User: A target lysine sits ringed by antibody side chains at this site. What surrounds it? The target is UPF0235 protein A2731_00670, from candidate phyla bacteria, and the binder is an antibody Fv.

Target sequence: MTKDILIKVTPGASRDKIIEETENYLKIKIKATPTKGRANKALIKFLAEKYKIPASQIEIIKGLTSRNKLVRIYFI

Starting design: VH: QVQLVQSGAEVKKPGASVKVSCKASGYTFTNYAIHWVRQAPGQGLEWIGEFFPPLSLINYNEKFKSKATMTVDTSTNTAYMELSSLRSEDTAVYYCASNRSYGGSTYLDYWGQGTLVTVSS VL: DIQMTQSPSSLSASVGDRVTITCSASSSSRIVYWYQQKPGKAPKLLIYDTSNLQSGVPSRFSGSGSGTDYTFTISSLQPEDIATYYCQQYKKSVLTFGQGTKVEIK

Predicted starting complex, target first:
């Protein structure tokens, strides 16, 4: 079973924070990182903690290099 | 009921351009991906790219980045794909396809009827 | 570079036979989709999320697999199942089809 969530990421925050949340949408601030690979890794960690699941169950399926992403969560 | 209706068959000479249209109805056009897929005669399916309005995202298959240009007109619920510098190997049926699931934009459950583009000298 | 390889490329079987098609991915996939395409028609989705039947698809069709190896099965081939079948994955913002398997009746 999977769930897809639209995520709009705003970099440059002093800490990670949810700005807006609906059933299928998340607007969040992520603490700034120097590379997009690190920003994506930070996002996945944040979502893993939020949903209390392993990071391996979270995949950015669209928007790997964009602030606007589609993220898939795999539930067991 | 979801429908994707494509423009009619085209015959073009090498070096020309063609613009294929795909008119969508039966759903909220701006909520779902439109994909373009081609199939040369006797060959398999080949993904060209997608336009995903909720993220304002355009993804091209790297093979087609210099060949295809995808656009949309939200006032008419119509997607377009323009192919430039046509060659004989561009002869194919071109499909648009969609998915109504907000999060299911990674598979194709609604397909247009296809548009045959023939490139001949 | 993501590739999907189907086996066999074509097959011929009798009505009532069990038909098995495999799809191997060049990198691990979690989800594969299966399509049927009859001559002169657009493809039709049969199986989503590896093993789930799309609404209105006969129960003789099934899918399974994980990692790099996926299987599509027709438990009892019918005359209307003459078609080409495709697997598909979506990974790293790239949608990839297998090369297709043509199924014919003997």
């Amino acid at each position: 079973m999977t769930k897809d969530i639209l995520i709009k990421v705003t970099p440059g925050a002093s800490r990670d924070k949810i700005i807006e949340e609906t059933e299928n949408y998340l607007k969040i601030k992520i603490k700034a990182t120097p590379t997009k690979g690190r920003a994506n890794k930070a996002l996945i960690k944040f979502l893993a903690e939020k949903y209390k699941i392993p990071a391996s169950q979270i995949e950015i399926i669209k928007g790997l290099t964009s602030r606007n992403k589609l993220v898939r969560i795999y539930f067991i | 009921q979801v429908q994707l209706v494509q423009s009619g068959a085209e015959v073009k000479k090498p070096g020309a351009s063609v613009k294929v249209s795909c008119k969508a109805s039966g759903y909220t056009f701006t909520n779902y991906a439109i994909h373009w897929v081609r199939q040369a005669p006797g060959q398999g399916l080949e993904w060209i790219g997608e336009f995903f309005p909720p993220l304002s995202l355009i993804n091209y298959n790297e093979k087609f980045k210099s060949k295809a240009t995808m656009t949309v007109d939200t006032s008419t619920n119509t997607a377009y794909m323009e192919l430039s510098s046509l060659r004989s190997e561009d002869t194919a049926v071109y499909y648009c396809a969609s998915n109504r699931s907000y999060g299911g934009s990674t598979y194709l459950d609604y397909w247009g009827q296809g548009t045959l583009v023939t490139v001949s000298s | 570079d993501i590739q999907m390889t189907q086996s066999p490329s074509s097959l011929s079987a009798s009505v009532g036979d069990r038909v098995t098609i495999t799809c191997s991915a060049s990198s691990s996939s979690r989800i594969v989709y299966w399509y049927q395409q009859k001559p002169g028609k657009a493809p039709k989705l049969l199986i989503y999320d590896t093993s789930n039947l799309q609404s209105g698809v006969p129960s003789r069709f099934s899918g399974s697999g994980s990692g790099t190896d996926y299987t599509f099965t027709i438990s009892s081939l019918q005359p209307e199942d003459i078609a080409t079948y495709y697997c598909q994955q979506y990974k790293k913002s790239v949608l990839t089809f297998g090369q297709g398997t043509k199924v014919e009746i003997k």

Model: Every structure and binding outcome here comes from computation rather than experiment. H: and L: mark the binder's heavy and light chains, each numbered sequentially, and target residues have no prefix.

That lysine, Lys62, forms a salt bridge with H:Glu50 and hydrogen bonds with H:Ser105 and L:Tyr90, while H:Phe52, H:Leu55 and H:Leu57 pack around it. The heavy chain also covers Leu6 and Leu70, and the light chain reaches Arg72 and Tyr74.

User: Tighter or looser binding with glutamine in place of H:Leu55, histidine in place of L:Tyr33 and alanine in place of L:Lys91?

Model: Much looser, by prediction. H:Leu55 originally touches Leu6, Lys62, Asn68, Lys69 and Leu70, while the two light-chain residues make little or no contact. A polar amide may suit that partly greasy patch poorly, but the variant cannot be placed reliably on the target, so its contacts are unknown.

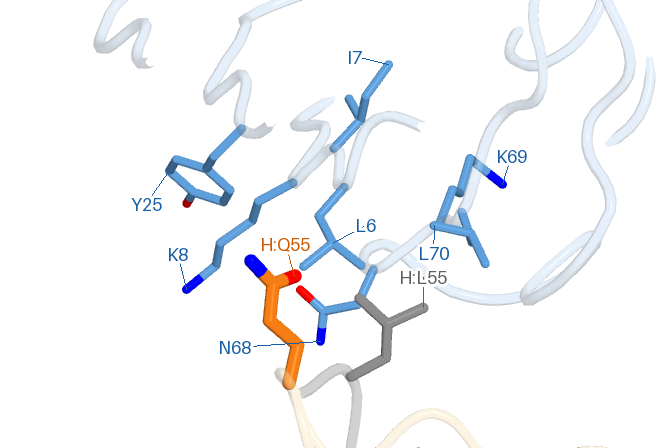
Glutamine in place of H:Leu55 near Leu6, Asn68 and Leu70, with the old side chain gray, the new one orange and target residues blue. Each close-up shows one of several predicted models, with close polar atoms joined by dashes; the text goes by what most predictions agree on, which may be fewer bonds.

User: Do lysine in place of H:Pro54 and histidine in place of L:Tyr90 push affinity up or down?

Model: Predicted affinity goes far down, again without a trustworthy binding geometry. The proline rests on Leu6, and the tyrosine packs and hydrogen-bonds with Lys62. Either a charge beside the leucine or a shorter partner for the target lysine could be responsible.

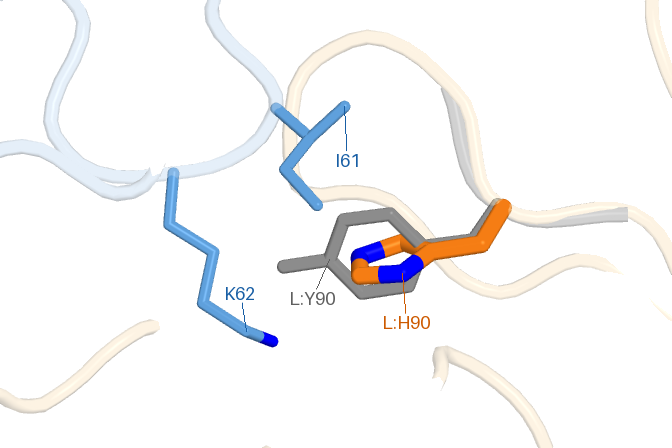
Histidine in place of L:Tyr90, overlaid on the earlier pose near Ile61 and Lys62.

User: Is binding preserved, improved or reduced with serine in place of H:Gly103 and aspartate in place of L:Ser93?

Model: Greatly improved in the model, making this the running best. Where L:Ser93 only grazes the target, aspartate lies against Lys62, pairs backbone to backbone with Ile61 and hydrogen-bonds to the backbone of Gly63 and Leu64. Neighbouring L:Lys92 gains contact with Leu64, and the backbone bond from H:103 switches from Arg72 to Asp4. Aspartate is good at capping exposed loop amides, which may explain the gain, though neither change is tested alone.

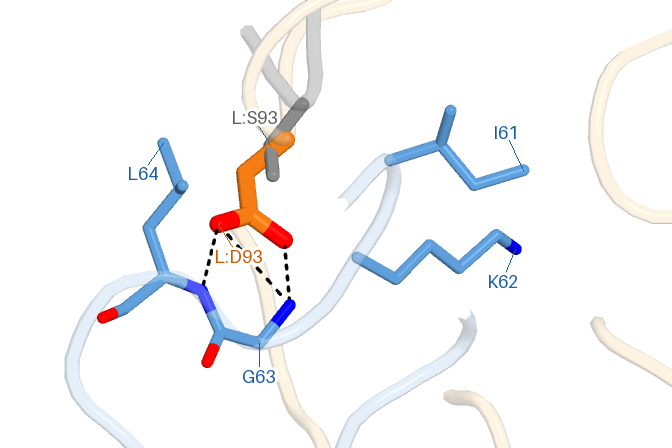
Aspartate in place of L:Ser93 beside Ile61, Lys62, Gly63 and Leu64.

User: Sort aspartate in place of H:Glu50 with tyrosine in place of L:Asp93: stronger binder, weaker binder or no change?

Model: A much weaker predicted binder. The shorter acid keeps the Lys62 salt bridge but loses its packing. Tyrosine leans on Ile61, Lys62 and Leu64 without aspartate's bonds to the target backbone, suggesting that bulk is a poor substitute for them.

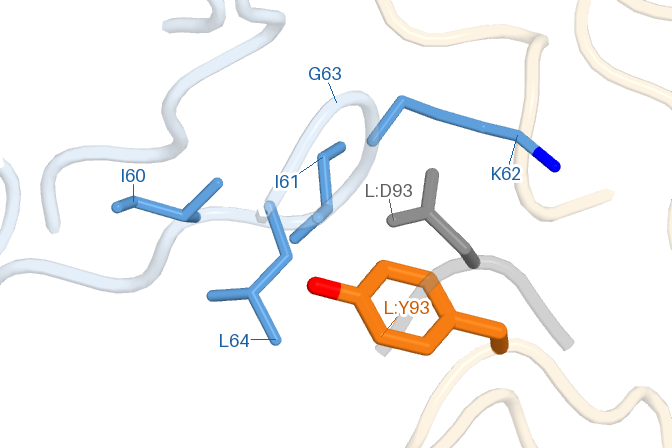
Tyrosine in place of L:Asp93 near Ile61, Lys62 and Leu64.

User: Before I order isoleucine in place of H:Leu57 and histidine in place of L:Arg30, do they hurt binding?

Model: Yes, predicted binding suffers badly. Arginine reaches the Ser56 backbone and lies against Tyr74, whereas histidine, probably too short, holds neither. Isoleucine stays on Lys62 but trades Gly63 for Asn68, and L:Asp93 loses its Ile61 bond.

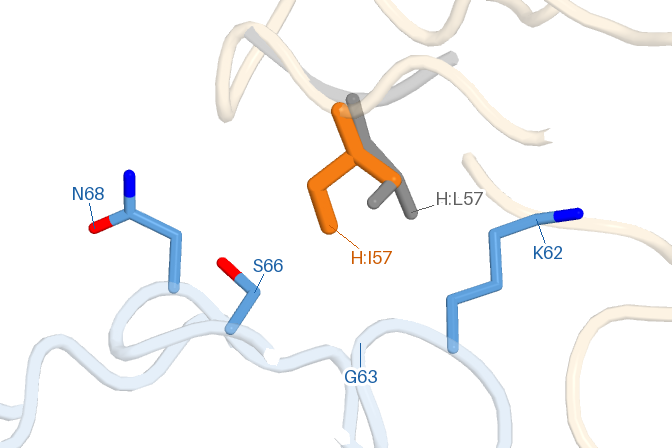
Isoleucine in place of H:Leu57 near Lys62, Gly63 and Asn68.

User: Tighter or looser with isoleucine in place of H:Leu57 and valine in place of both H:Tyr102 and L:Ile31?

Model: Far looser, as modelled. H:Val102 loses the tyrosine's contacts with Leu6 and Asn24, while L:Val31 leaves Tyr74 and only brushes Arg72. Both valines seem too small to span the gap. H:Ile57 also gives up Gly63, so the blame may be shared.

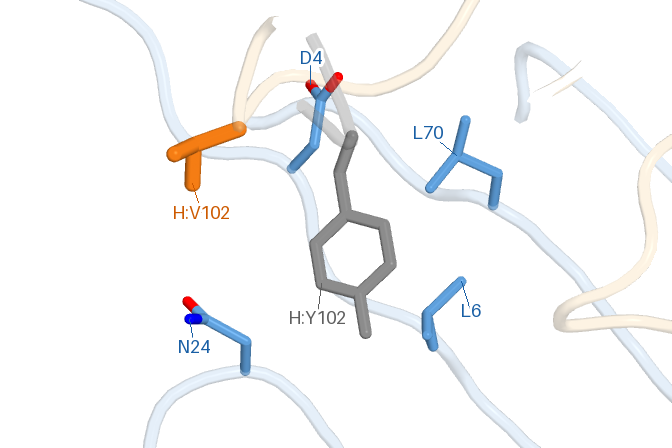
Valine in place of H:Tyr102 near Leu6 and Asn24.

User: Does affinity go up or down with glycine in place of H:Ser103 and valine in place of L:Ile31?

Model: Sharply down, the prediction says. Glycine returns the backbone bond from Asp4 to Arg72, valine loses the packing against Arg72 and Tyr74, and L:Asp93 lets go of Ile61. Both trials with this valine fare poorly, hinting that one carbon matters here, though neither isolates it.

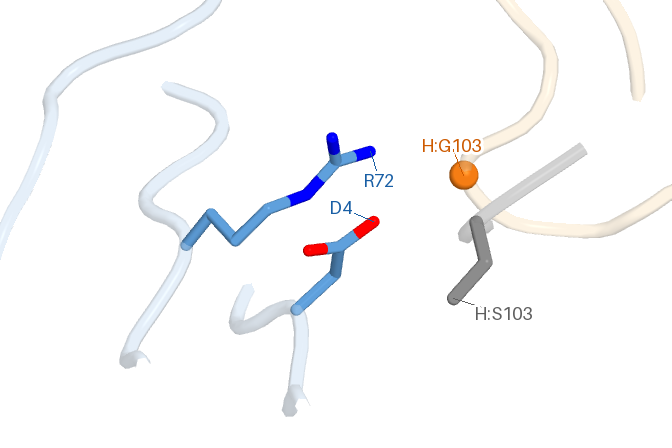
Glycine in place of H:Ser103, with Asp4 and Arg72.

User: Is binding preserved, improved or reduced with leucine in place of both H:Pro53 and L:Ile31?

Model: Predicted binding improves, and both leucines join the running best. L:Leu31 covers Arg72 and Tyr74 as isoleucine does, and H:53 has no stable target contact before or after. Elsewhere, L:Tyr90 gains a hydrogen bond to Lys62 and H:Leu55 leaves Leu70. These contacts do not clearly explain the gain.

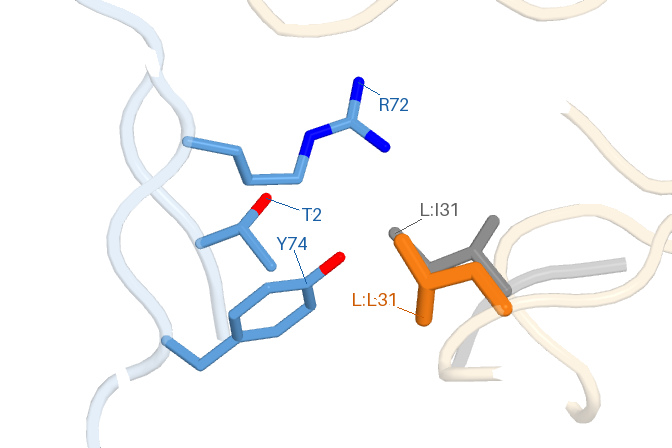
Leucine in place of L:Ile31 beside Arg72 and Tyr74.

User: Stronger, weaker or no change: where do you put glutamate in place of H:Ser103, methionine in place of H:Ser105 and histidine in place of L:Leu31?

Model: Much weaker, by prediction. Glutamate keeps the Arg72 backbone bond that H:Ser103 now makes, and methionine keeps the one to Lys62 while reaching Leu70. However, histidine loses Arg72 and Tyr74, H:Thr106 loses its Arg72 bond, and L:Asp93 loses its Ile61 bond. Those losses appear to outweigh even a new salt bridge from L:Arg30 to Glu59.

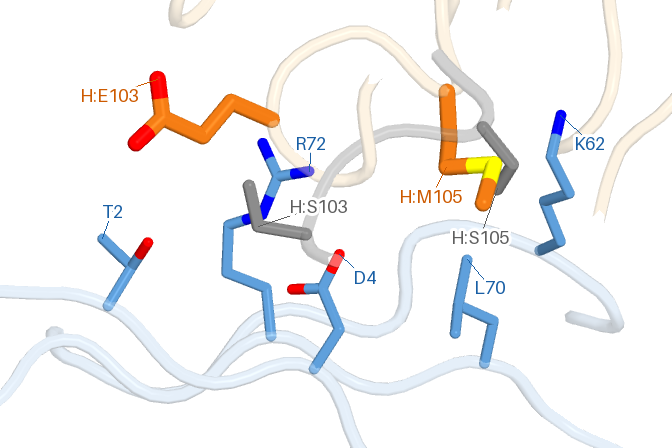
Methionine in place of H:Ser105 and glutamate in place of H:Ser103, with Lys62, Leu70 and Arg72.

User: Before I order serine in place of H:Tyr32, phenylalanine in place of H:Tyr102 and isoleucine in place of L:Ser29, do they hurt binding?

Model: No, they are predicted to help, and all three enter the running best. H:Tyr102 has no lasting contact by this stage, whereas phenylalanine settles against Asp4, Leu6, Asn24 and Leu70. Dropping the hydroxyl plausibly suits the two leucines. The other two positions stay off the target, but could contribute indirectly.

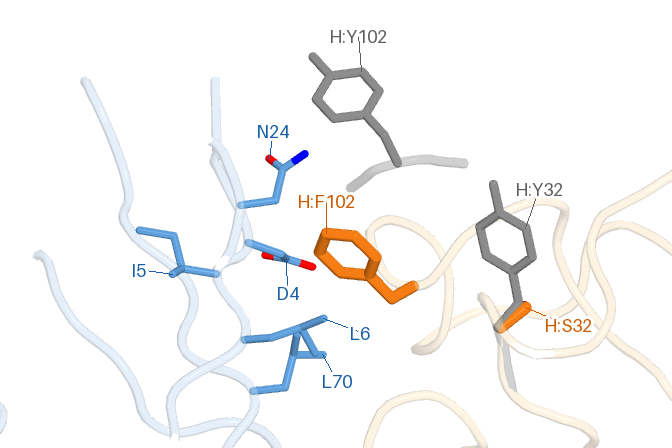
Phenylalanine in place of H:Tyr102 and serine in place of H:Tyr32, with Leu6, Asn24 and Leu70 drawn and the old binder overlaid on the new pose.

User: Tighter or looser with glycine in place of H:Ala33, tyrosine in place of H:Phe52 and phenylalanine in place of H:Leu57?

Model: Much looser in the model. Tyrosine keeps Lys62 and Leu70 but loses Leu6, glycine gives up a faint touch on Lys62, and H:Phe57 finds no new partners. H:Glu50 packing and one H:Ser105 bond to Lys62 also disappear, so larger rings may disturb the lysine's pocket.

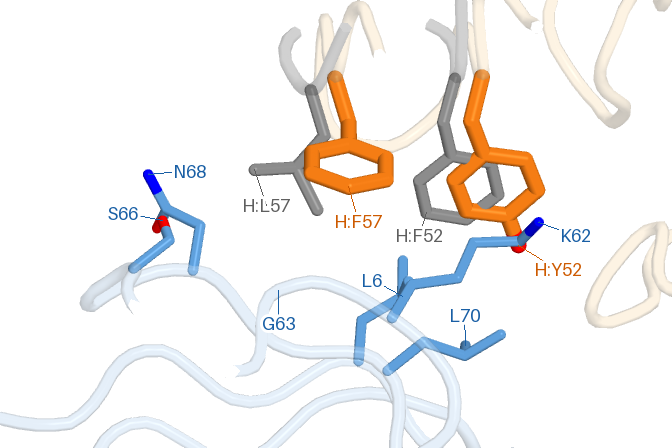
Tyrosine in place of H:Phe52 and phenylalanine in place of H:Leu57 near Leu6, Lys62 and Leu70.

User: Do glutamine in place of H:Glu50 and tyrosine in place of L:Asp49 move affinity up or down?

Model: Computed affinity goes far down. Glutamine still packs and hydrogen-bonds with Lys62 but cannot form the salt bridge, and H:Ser105 loses both its bonds there. The tyrosine gains Arg72 and L:Asp93 forms its own bridge to Lys62, apparently without compensating. An enclosed lysine probably needs the countercharge at H:50.

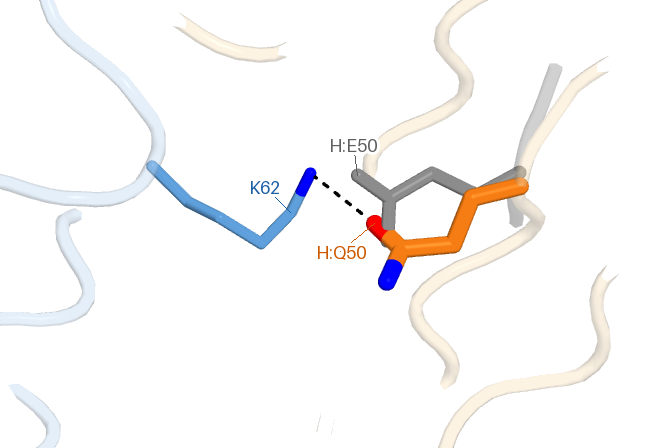
Glutamine in place of H:Glu50 beside Lys62.

User: Is binding preserved, improved or reduced with threonine in place of H:Arg100 and glycine in place of L:Lys92?

Model: Preserved, by prediction, so the running best stands. H:100 holds no target residue either way. Glycine only skims Ile61 and Leu64, suggesting that the lysine's packing against Leu64 is dispensable.

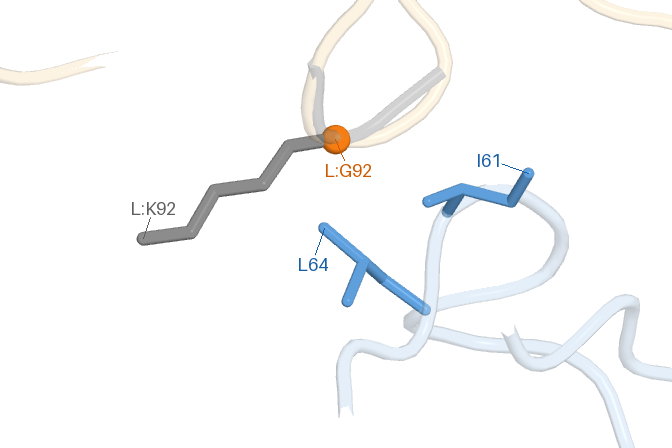
Glycine in place of L:Lys92 near Ile61 and Leu64.

User: Sort aspartate in place of H:Ala33 with tyrosine in place of H:Thr106: stronger, weaker or no change?

Model: A weaker predicted binder. Aspartate adds a salt bridge to Lys62, and tyrosine swaps threonine's Arg72 hydrogen bond for one to Asp4 while touching Ile61, Leu70 and Arg72. H:Ser105 loses one bond to Lys62. The richer contacts do not explain the decline, though burying another acid may cost more than it returns.

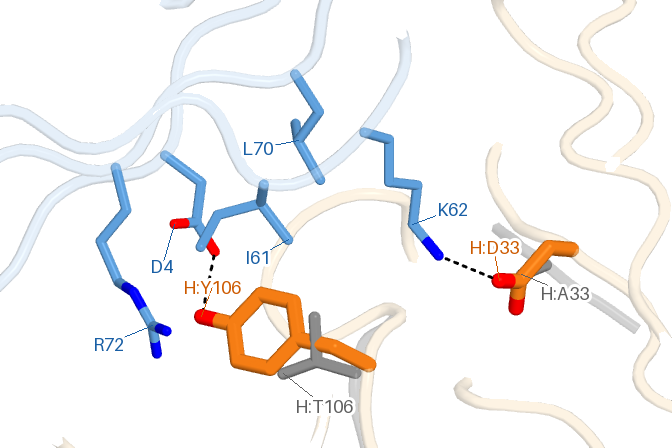
Tyrosine in place of H:Thr106 and aspartate in place of H:Ala33, with Asp4, Lys62 and Arg72.

User: Before I order tyrosine in place of H:Phe102 and serine in place of L:Tyr90, do they hurt binding?

Model: Yes, expected binding suffers greatly. H:Tyr102 keeps Leu6 and Asn24 but loses Asp4 and Leu70. Serine loses the ring's contact with Lys62, probably opening one wall of its pocket, and the L:Asp93 bond to Ile61 goes too.

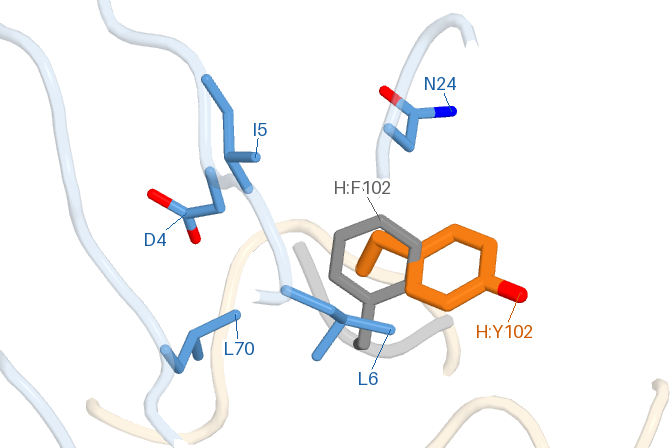
Tyrosine in place of H:Phe102 near Asp4, Leu6, Asn24 and Leu70.

User: Tighter or looser with aspartate in place of H:Asn31, glycine in place of H:Ser56 and glutamate in place of L:Gln54?

Model: Neither, really, in the prediction, and the running best stays. None of these positions engages the target before or after, which likely explains their tolerance.

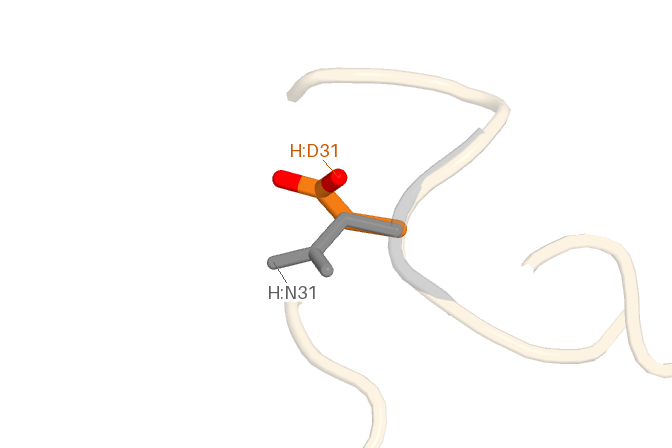
Aspartate in place of H:Asn31, with no target residue close enough to draw.

User: Which design is best overall?

Model: The one carrying H:Ser32, H:Leu53, H:Phe102, H:Ser103, L:Ile29, L:Leu31 and L:Asp93. It is predicted to bind far better than the start, with a confidently modelled interface.

Final design: VH: QVQLVQSGAEVKKPGASVKVSCKASGYTFTNSAIHWVRQAPGQGLEWIGEFFLPLSLINYNEKFKSKATMTVDTSTNTAYMELSSLRSEDTAVYYCASNRSFSGSTYLDYWGQGTLVTVSS VL: DIQMTQSPSSLSASVGDRVTITCSASSSIRLVYWYQQKPGKAPKLLIYDTSNLQSGVPSRFSGSGSGTDYTFTISSLQPEDIATYYCQQYKKDVLTFGQGTKVEIK

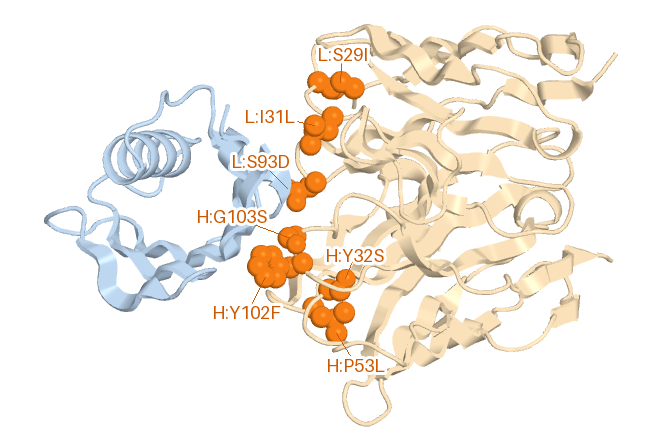
The whole final complex, with the target pale blue, the binder pale orange and side chains that differ from the start as orange spheres.

User: What does this target want from a binder?

Model: Because the changes come in groups, single-position preferences are inferences. The predictions favor enclosing Lys62 with glutamate at H:50, aromatic walls from H:Phe52 and L:Tyr90, leucine at H:57 and hydrogen bonds from H:Ser105. They also favor aspartate at L:93 against the backbone from Ile61 to Leu64; every trial that loses its Ile61 bond fares much worse.

Around Leu6 and Leu70, they favor nonpolar side chains: H:Pro54, H:Leu55 and phenylalanine rather than tyrosine at H:52 and H:102. Toward Arg72 and Tyr74, they favor H:Thr106, the long reach of L:Arg30 and a leucine-sized aliphatic residue at L:31.

They argue against neutralizing H:Glu50, shrinking L:Tyr90, putting valine or histidine at L:31, or adding bulk or another acid to the lysine's pocket. Extra contacts alone do not guarantee better predicted binding.